The starting design was an 86-residue helical minibinder that sat with its second helix across the strands of a fungal cyclin-dependent kinase regulatory subunit. All structures and binding outcomes here are predictions, with no experimental measurements behind them.

Target sequence: MTPEEMGIDTSRRNPSPRPLSDNERARLEEFIDSIHYSTRYSDSEYEYRHVQLPKAMLKAIPSDYHDKSKGTLKLLWEEEWRAMGITQSLGWEHYEVHEPEPHILLFKRPLNYQPPQC

Starting binder sequence: SLRTYRQLRRLLKKILRRLAKKRTEEIYPIKFFAAEFLQFIERNPGIAAEVIRDLERFFRAHPPTSADAKRARREVFELGEEVRRQ

Modelled complex:
């Protein structure tokens, strides 16, 4: 299932995944152990989870990952949020921001998702 | 119907205002669904009854424990019953 089939607004992403430099990655390293991962919850089509970054981590995230018009992050490619240090199983897509609490990223995955076998 | 859309819009806005500063694990999914579904019904008012059913399903699958979550559940179920009576 593509992000578009999931209803994700891919125009809110960077045009293509933007890699982090070594210096950018190093600045984020101190926050990784403080990232909070919610339990999962679901509706009839999707499984959901949200991830709360330490608020200070937002300042270390490169400007290219921010949506300056909203004061939130952009919607991130999987490569981008994994590069920041968010660790979770396959199939999760960053689908929305919570504007009042911009350090929270909202993820969803198809309810029947089966990861590829090696 | 347009009436269902107006009722649901009013309820979702009330829930969002009431829960705005609540920051617990149980409350966050309610806030996130309320915000997302408010946008969906503003763009497509005809899905309001379906959104009510999705919210009811969520509360059945995740029974609330806090007073705030129980109040939101009660309001959603009461609206769902009212809509089905129309």
């Amino acid at each position: 299932m593509t992000p578009e089939e999931m209803g994700i607004d891919t125009s809110r992403r960077n045009p293509s995944p933007r890699p982090l430099s070594d210096n950018e990655r190093a600045r984020l390293e101190e926050f990784i152990d403080s990232i909070h991962y919610s339990t999962r919850y679901s509706d009839s089509e999707y499984e959901y989870r949200h991830v709360q970054l330490p608020k200070a981590m937002l300042k270390a995230i490169p400007s290219d990952y921010h949506d300056k018009s909203k004061g939130t992050l952009k919607l991130l490619w999987e490569e981008e949020w994994r590069a920041m240090g968010i660790t979770q199983s396959l199939g999760w897509e960053h689908y929305e921001v919570h504007e009042p609490e911009p350090h929270i990223l909202l993820f969803k995955r198809p309810l029947n998702y089966q990861p590829p076998q090696c | 119907s347009l009436r269902t859309y107006r009722q649901l819009r009013r309820l979702l806005k009330k829930i969002l205002r009431r829960l705005a500063k609540k920051r617990t694990e149980e409350i966050y999914p309610i806030k996130f669904f309320a915000a997302e579904f408010l946008q969906f019904i503003e763009r497509n008012p005809g899905i309001a009854a379906e959104v009510i059913r999705d919210l009811e399903r969520f509360f059945r699958a995740h029974p609330p424990t806090s007073a705030d979550a129980k109040r939101a559940r009660r309001e959603v179920f009461e609206l769902g019953e009212e809509v089905r009576r129309q």

Binder Tyr28 and Phe32 lay against target His50 and Ile104, while binder Pro29, Phe33 and His62 gathered around target Tyr41. Binder Arg23 and Lys31 formed salt bridges with target Glu101. Each step substituted binder residues in the best design so far and was judged against that design.

## Step 1: Position 32

Asparagine went in place of Phe32, whose ring rested on target His50, His98, Ile104 and Leu106. The predicted effect was far weaker binding. No reliable pose emerged, probably because a small amide could not cover this largely nonpolar patch.

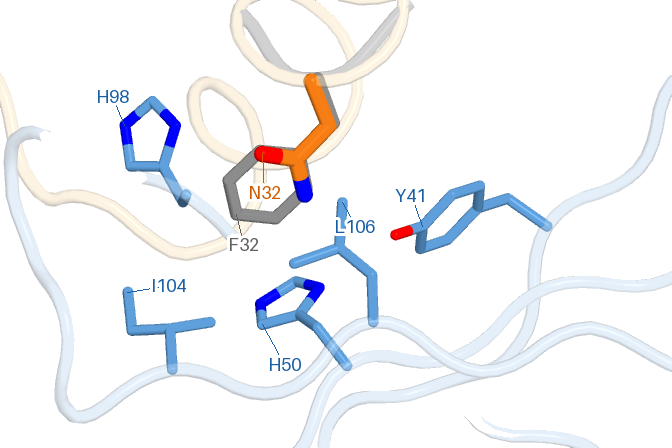
Asparagine (orange) in place of Phe32 (gray), overlaid on the earlier pose near target His50, His98, Ile104 and Leu106 (blue). Throughout, dashed lines are the polar contacts of just the one model drawn; the discussion ignores those that don't recur across predictions.

## Step 2: Positions 25 and 62

Two loops changed, with valine in place of Glu25 and threonine in place of His62. Glu25 had hydrogen-bonded to target His36 and Thr39, and His62 had touched target Tyr41. The model said the pair greatly weakened the interface. The binder's placement became uncertain, and either loss could have been responsible.

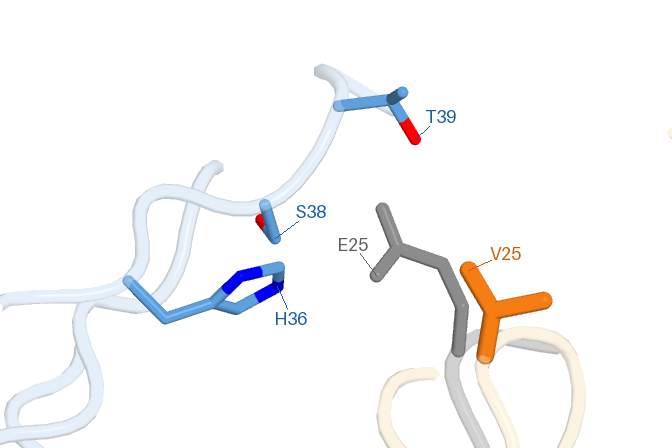
Valine in place of Glu25, overlaid on the earlier pose near target His36, Ser38 and Thr39.

## Step 3: Position 28

Glutamine went in place of Tyr28, which lay against target His50 and Ile104 and hydrogen-bonded to target Glu101. With this substitution, binding was expected to be far poorer. No dependable pose remained, suggesting that a polar tip could not stand in for the aromatic ring.

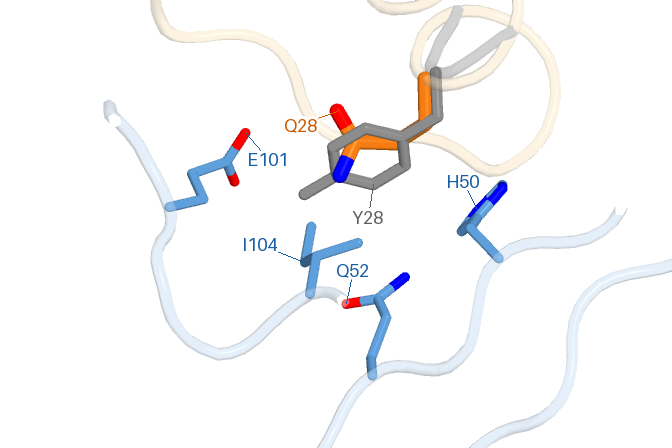
Glutamine in place of Tyr28, overlaid on the earlier pose near target His50, Glu101 and Ile104.

## Step 4: Positions 36 and 39

The second helix took arginine in place of Glu36, which grazed target Tyr95 and Lys108, and lysine in place of Gln39, which grazed target Glu96. Predicted affinity improved, and both were carried forward. Arg36 settled against target Tyr95, while Lys39 still only brushed target Glu96. Added positive charge may have suited this acidic face, though neither substitution was tested alone.

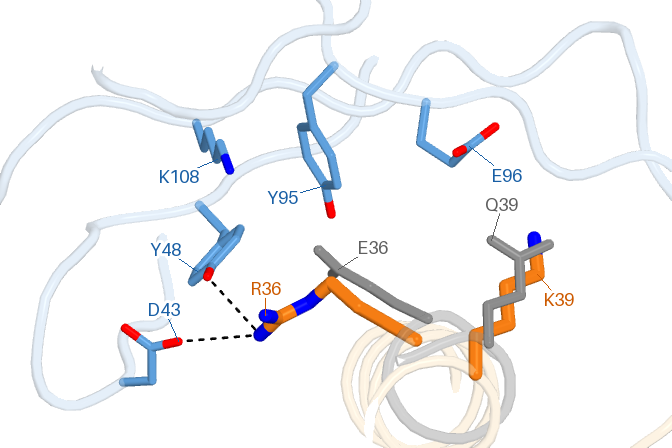
Arginine in place of Glu36 and lysine in place of Gln39, near target Tyr48, Tyr95 and Glu96.

## Step 5: Position 29

Phenylalanine went in place of Pro29, which nestled against target Tyr41 and His50 early in the second helix. The expected effect was much weaker binding. The complex could not be modelled with confidence, perhaps because the large ring did not fit.

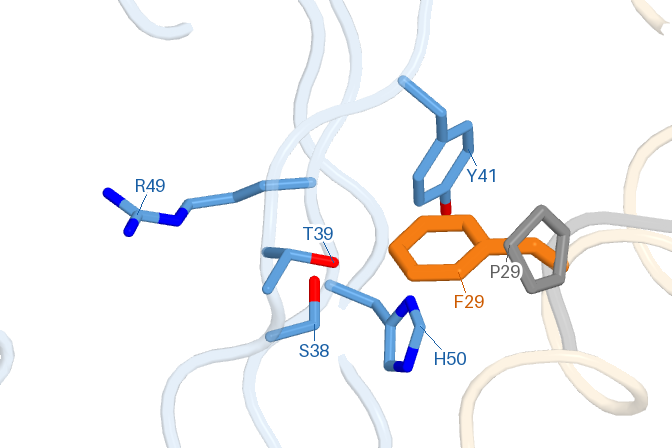
Phenylalanine in place of Pro29, overlaid on the earlier pose near target Tyr41 and His50.

## Step 6: Position 35

Arginine went in place of Ala35, a second-helix residue with no consistent target contact. The model said this strengthened the interface, and it was kept. Arg35 reached the target loop at His98, Glu99 and Pro100, but only lightly. Attraction to that acidic loop was a plausible reason.

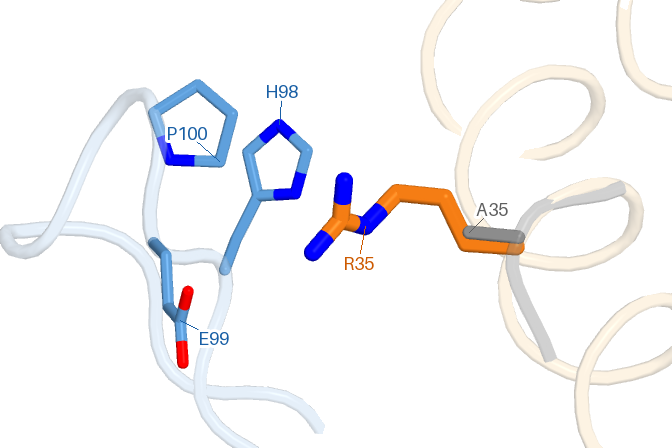
Arginine in place of Ala35, near target His98, Glu99 and Pro100.

## Step 7: Positions 29 and 35

This step put glycine in place of Pro29, beside target Tyr41 and His50, and glutamate in place of Arg35, which skimmed target His98 to Pro100. Binding was predicted to be much poorer. Gly29 hardly reached proline's partners and binder Arg23 lost its packing against target Glu101, although Glu35 hydrogen-bonded to target His98. Lost packing, a looser backbone or the reversed charge could each have contributed.

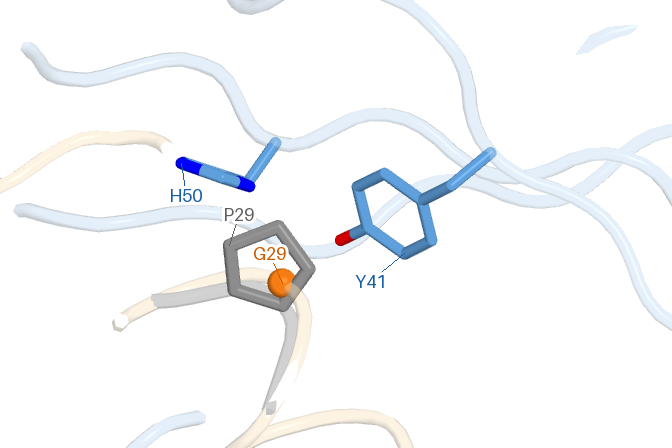
Glycine in place of Pro29, near target Tyr41 and His50.

## Step 8: Positions 23 and 36

Histidine went in place of Arg23, the loop residue paired with target Glu101, and valine in place of Arg36, which by now hydrogen-bonded to target Tyr48 as well as touching target Tyr95. Computed affinity was sharply reduced. No trustworthy pose was found, and both shorter side chains may have fallen short of their partners.

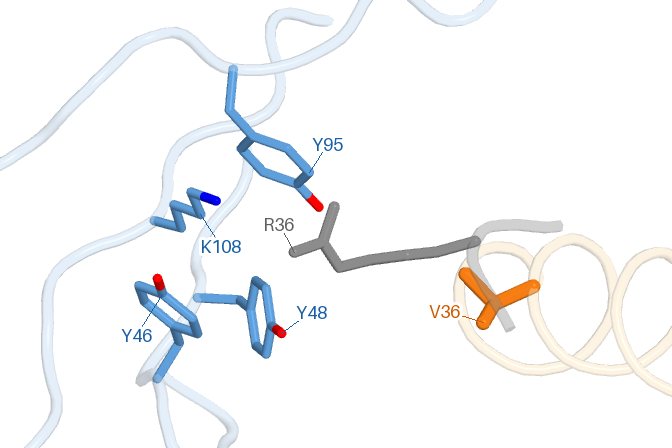
Valine in place of Arg36, near target Tyr48, Tyr95 and Lys108.

## Step 9: Position 32

Leucine went in place of Phe32, over target His50, His98, Ile104 and Leu106. The computed effect was far weaker binding. As with asparagine, the pose was uncertain, suggesting that this patch needed the ring's size and flatness as well as its nonpolar character.

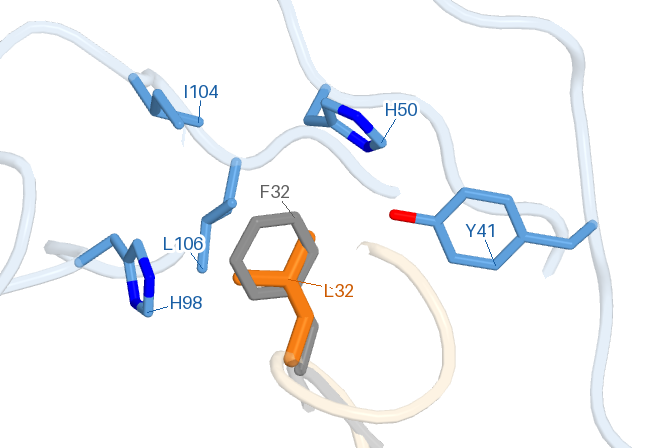
Leucine in place of Phe32, near target His50, His98, Ile104 and Leu106.

## Step 10: Position 50

The third helix took arginine in place of Glu50, which had no lasting target contact. The model said the interface stayed about as strong, and the substitution was not kept. Arg50 only grazed target Glu45, probably too peripheral a contact to matter.

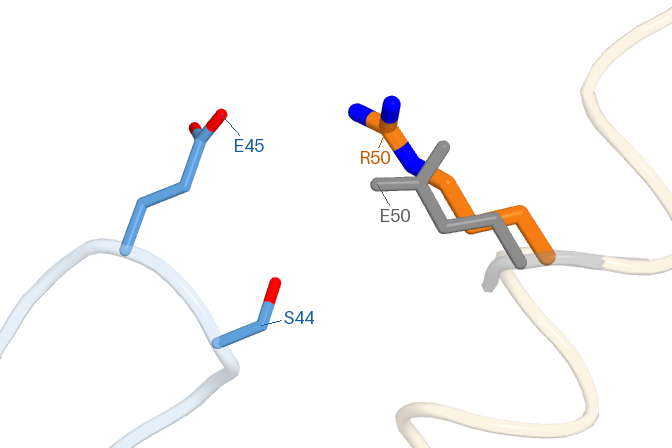
Arginine in place of Glu50, near target Ser44 and Glu45.

## Step 11: Positions 33 and 37

Glycine went in place of Phe33, which covered target Tyr41, Ser42 and Tyr48, and isoleucine in place of Phe37, which brushed target Asp43. With both made, binding was expected to be far poorer. The binder had no reliable placement. Losing the Phe33 ring was a plausible cause, but was not tested separately.

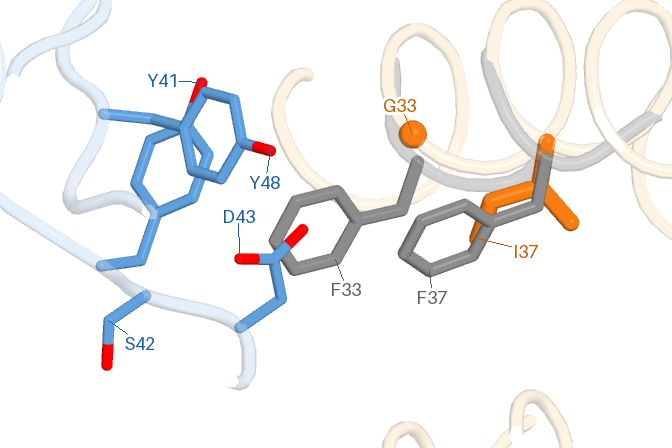
Glycine in place of Phe33 and isoleucine in place of Phe37, overlaid on the earlier pose near target Tyr41, Asp43 and Tyr48.

## Step 12: Position 58

Asparagine went in place of Phe58, which leaned on target Tyr41 from the third helix. Predicted affinity fell steeply. Asn58 only skimmed target Ser42 and Asp43. Binder Arg36 gained a salt bridge to target Asp43, apparently too little to offset the lost aromatic packing.

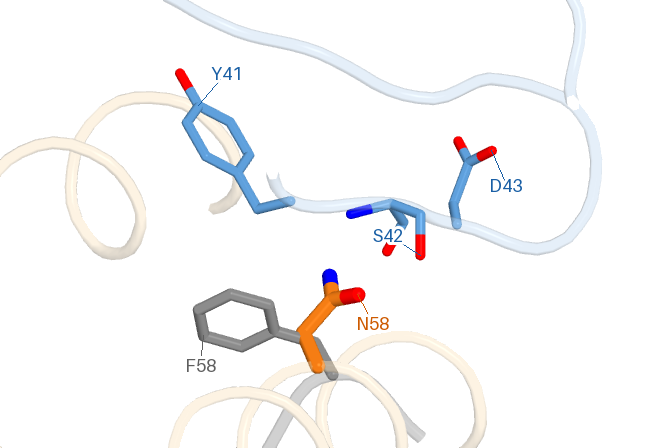
Asparagine in place of Phe58, near target Tyr41, Ser42 and Asp43.

## Step 13: Position 29

Isoleucine went in place of Pro29, against target Tyr41 and His50. Binding was expected to become much weaker. No convincing pose emerged, which suggested that proline's compact shape or backbone constraint mattered more than nonpolar bulk.

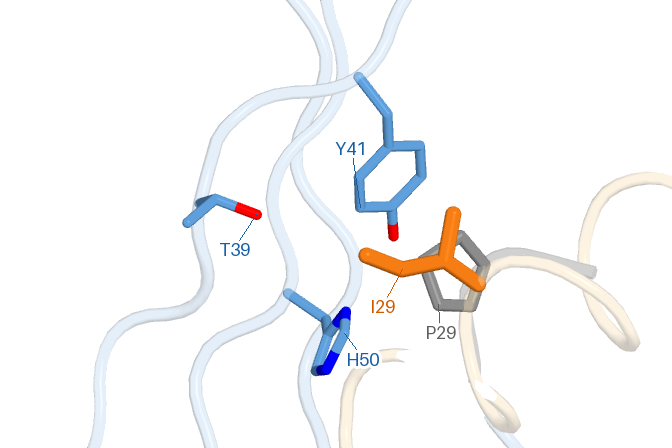
Isoleucine in place of Pro29, near target Thr39, Tyr41 and His50.

## Step 14: Positions 28 and 29

This step put arginine in place of Tyr28, then touching target Glu101 and Ile104, and methionine in place of Pro29, against target Tyr41 and His50. The model said the interface weakened greatly. Arg28 hydrogen-bonded to target Gln52 and paired with target Glu101, which lost its salt bridge to binder Lys31. Met29 kept only target Tyr41. The new polar contacts seemingly could not replace the fit of the original pair.

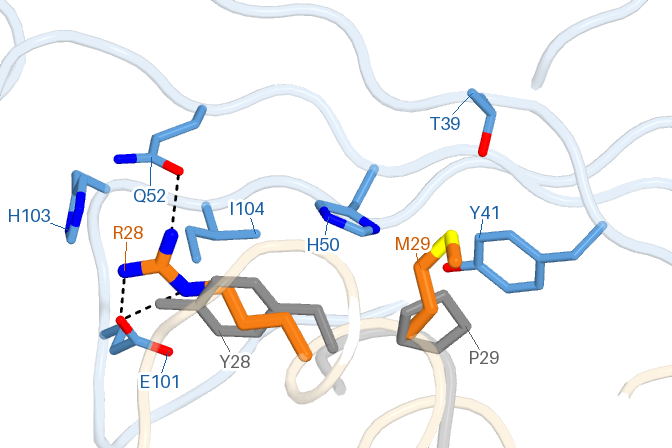
Arginine in place of Tyr28 and methionine in place of Pro29, near target Tyr41, His50, Gln52 and Glu101.

## Step 15: Position 37

Glutamine went in place of Phe37, which made only glancing contact with target Asp43. Binding was predicted to be far better, and this became the best design so far. Gln37 hydrogen-bonded to that aspartate, whose charge probably suited an amide better than a nonpolar ring. Shifts elsewhere may also have counted: binder Tyr28 regained target His50 and binder Arg35 bonded to the backbone of target Val97, while binder Glu25 and Lys31 lost contacts.

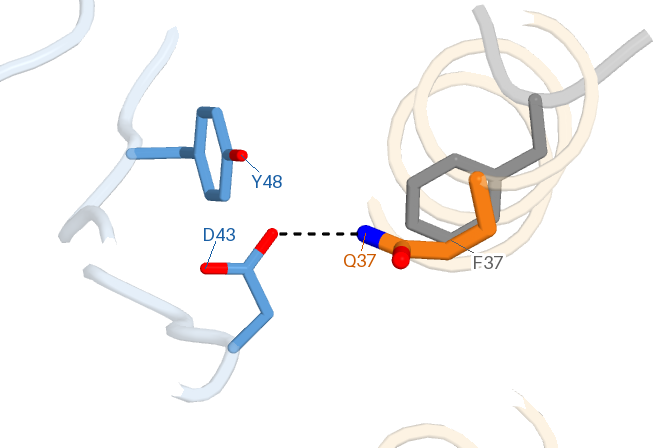
Glutamine in place of Phe37, near target Asp43 and Tyr48.

## Step 16: Positions 33 and 36

Tryptophan went in place of Phe33, which covered target Tyr41, Ser42, Asp43 and Tyr48, and histidine in place of Arg36, which engaged target Tyr48 and Tyr95. Modelled affinity was greatly reduced. Trp33 lost only target Ser42, His36 kept both tyrosines, and binder Phe40 came off target Tyr46. Binder Asp54 also sat near the like-charged target Asp43. These modest changes did not readily explain so large a drop.

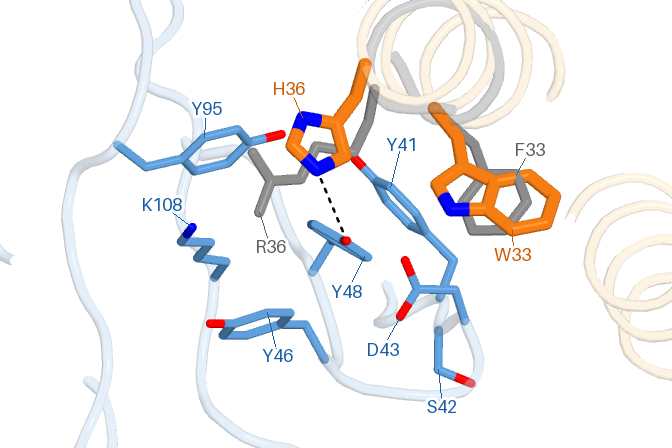
Tryptophan in place of Phe33 and histidine in place of Arg36, near target Tyr41, Tyr48 and Tyr95.

## Step 17: Positions 28 and 36

Methionine went in place of Tyr28, against target His50, Glu101 and Ile104, and proline in place of Arg36, against target Tyr48 and Tyr95. The predicted effect was far weaker binding. The pose was left in doubt. Proline may have distorted the helix, and methionine lacked tyrosine's ring and hydroxyl.

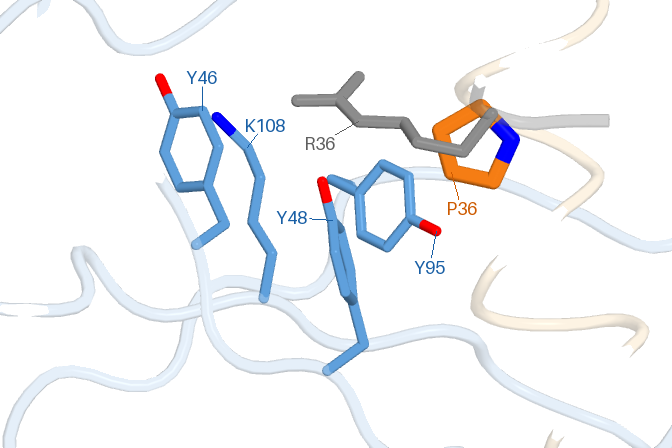
Proline in place of Arg36, overlaid on the earlier pose near target Tyr48 and Tyr95.

## Step 18: Position 40

The second helix took lysine in place of Phe40, which rested on target Tyr46. The model said interface strength was about unchanged, and phenylalanine stayed. Lys40 formed salt bridges with target Asp43 and Glu45, while binder Arg36 left target Tyr95. Charge pairing may have roughly balanced the lost packing.

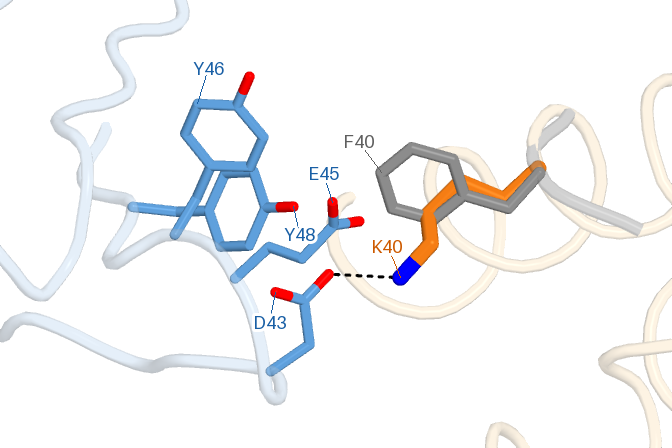
Lysine in place of Phe40, near target Asp43, Glu45 and Tyr46.

## Step 19: Positions 23 and 37

Lysine went in place of Arg23, salt-bridged to target Glu101, and methionine in place of Gln37, hydrogen-bonded to target Asp43. With both made, binding was expected to be poorer. Each new residue touched the same partner without the polar bond, and binder Phe40 and Asp54 lost contacts with target Tyr46 and Ser44, respectively. Either substitution could have accounted for the decline.

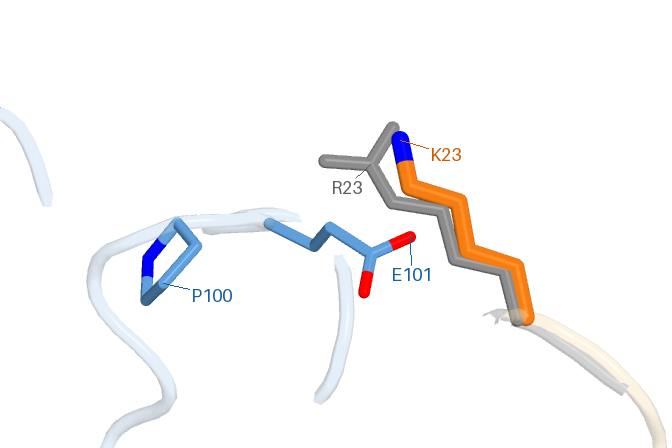
Lysine in place of Arg23, near target Pro100 and Glu101.

## The resulting design

The best design overall came from step 15 and was predicted to bind far better than the start, in a confidently modelled pose. It carried arginine in place of both Ala35 and Glu36, glutamine in place of Phe37 and lysine in place of Gln39.

Final binder sequence: SLRTYRQLRRLLKKILRRLAKKRTEEIYPIKFFARRQLKFIERNPGIAAEVIRDLERFFRAHPPTSADAKRARREVFELGEEVRRQ

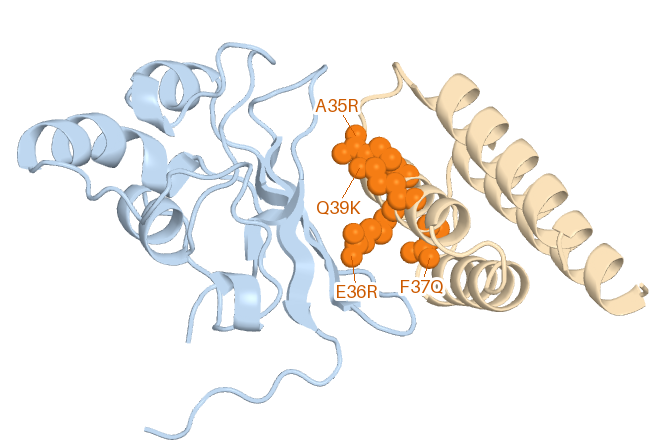
The final complex, with the target pale blue, the binder pale orange and side chains that differ from the start as orange spheres.

The predictions favored a binder with a closely fitted core of rings: Tyr28 and Phe32 over target His50 and Ile104, and Pro29, Phe33 and Phe58 around target Tyr41. Around that core they favored polar side chains matched to an acidic surface, most clearly a hydrogen-bonding amide at binder position 37 for target Asp43. Long, positive side chains suited binder positions 23, 35, 36 and 39, facing target Glu101, His98, Tyr48 and Glu96, respectively, although only position 35 was tested alone. Binder positions 40 and 50 tolerated a positive charge without clear gain.

The predictions disfavored nonaromatic replacements at binder positions 28, 32 and 58, every tested replacement of Pro29, and the paired substitutions that removed Phe33, an interface arginine, or Glu25 and His62.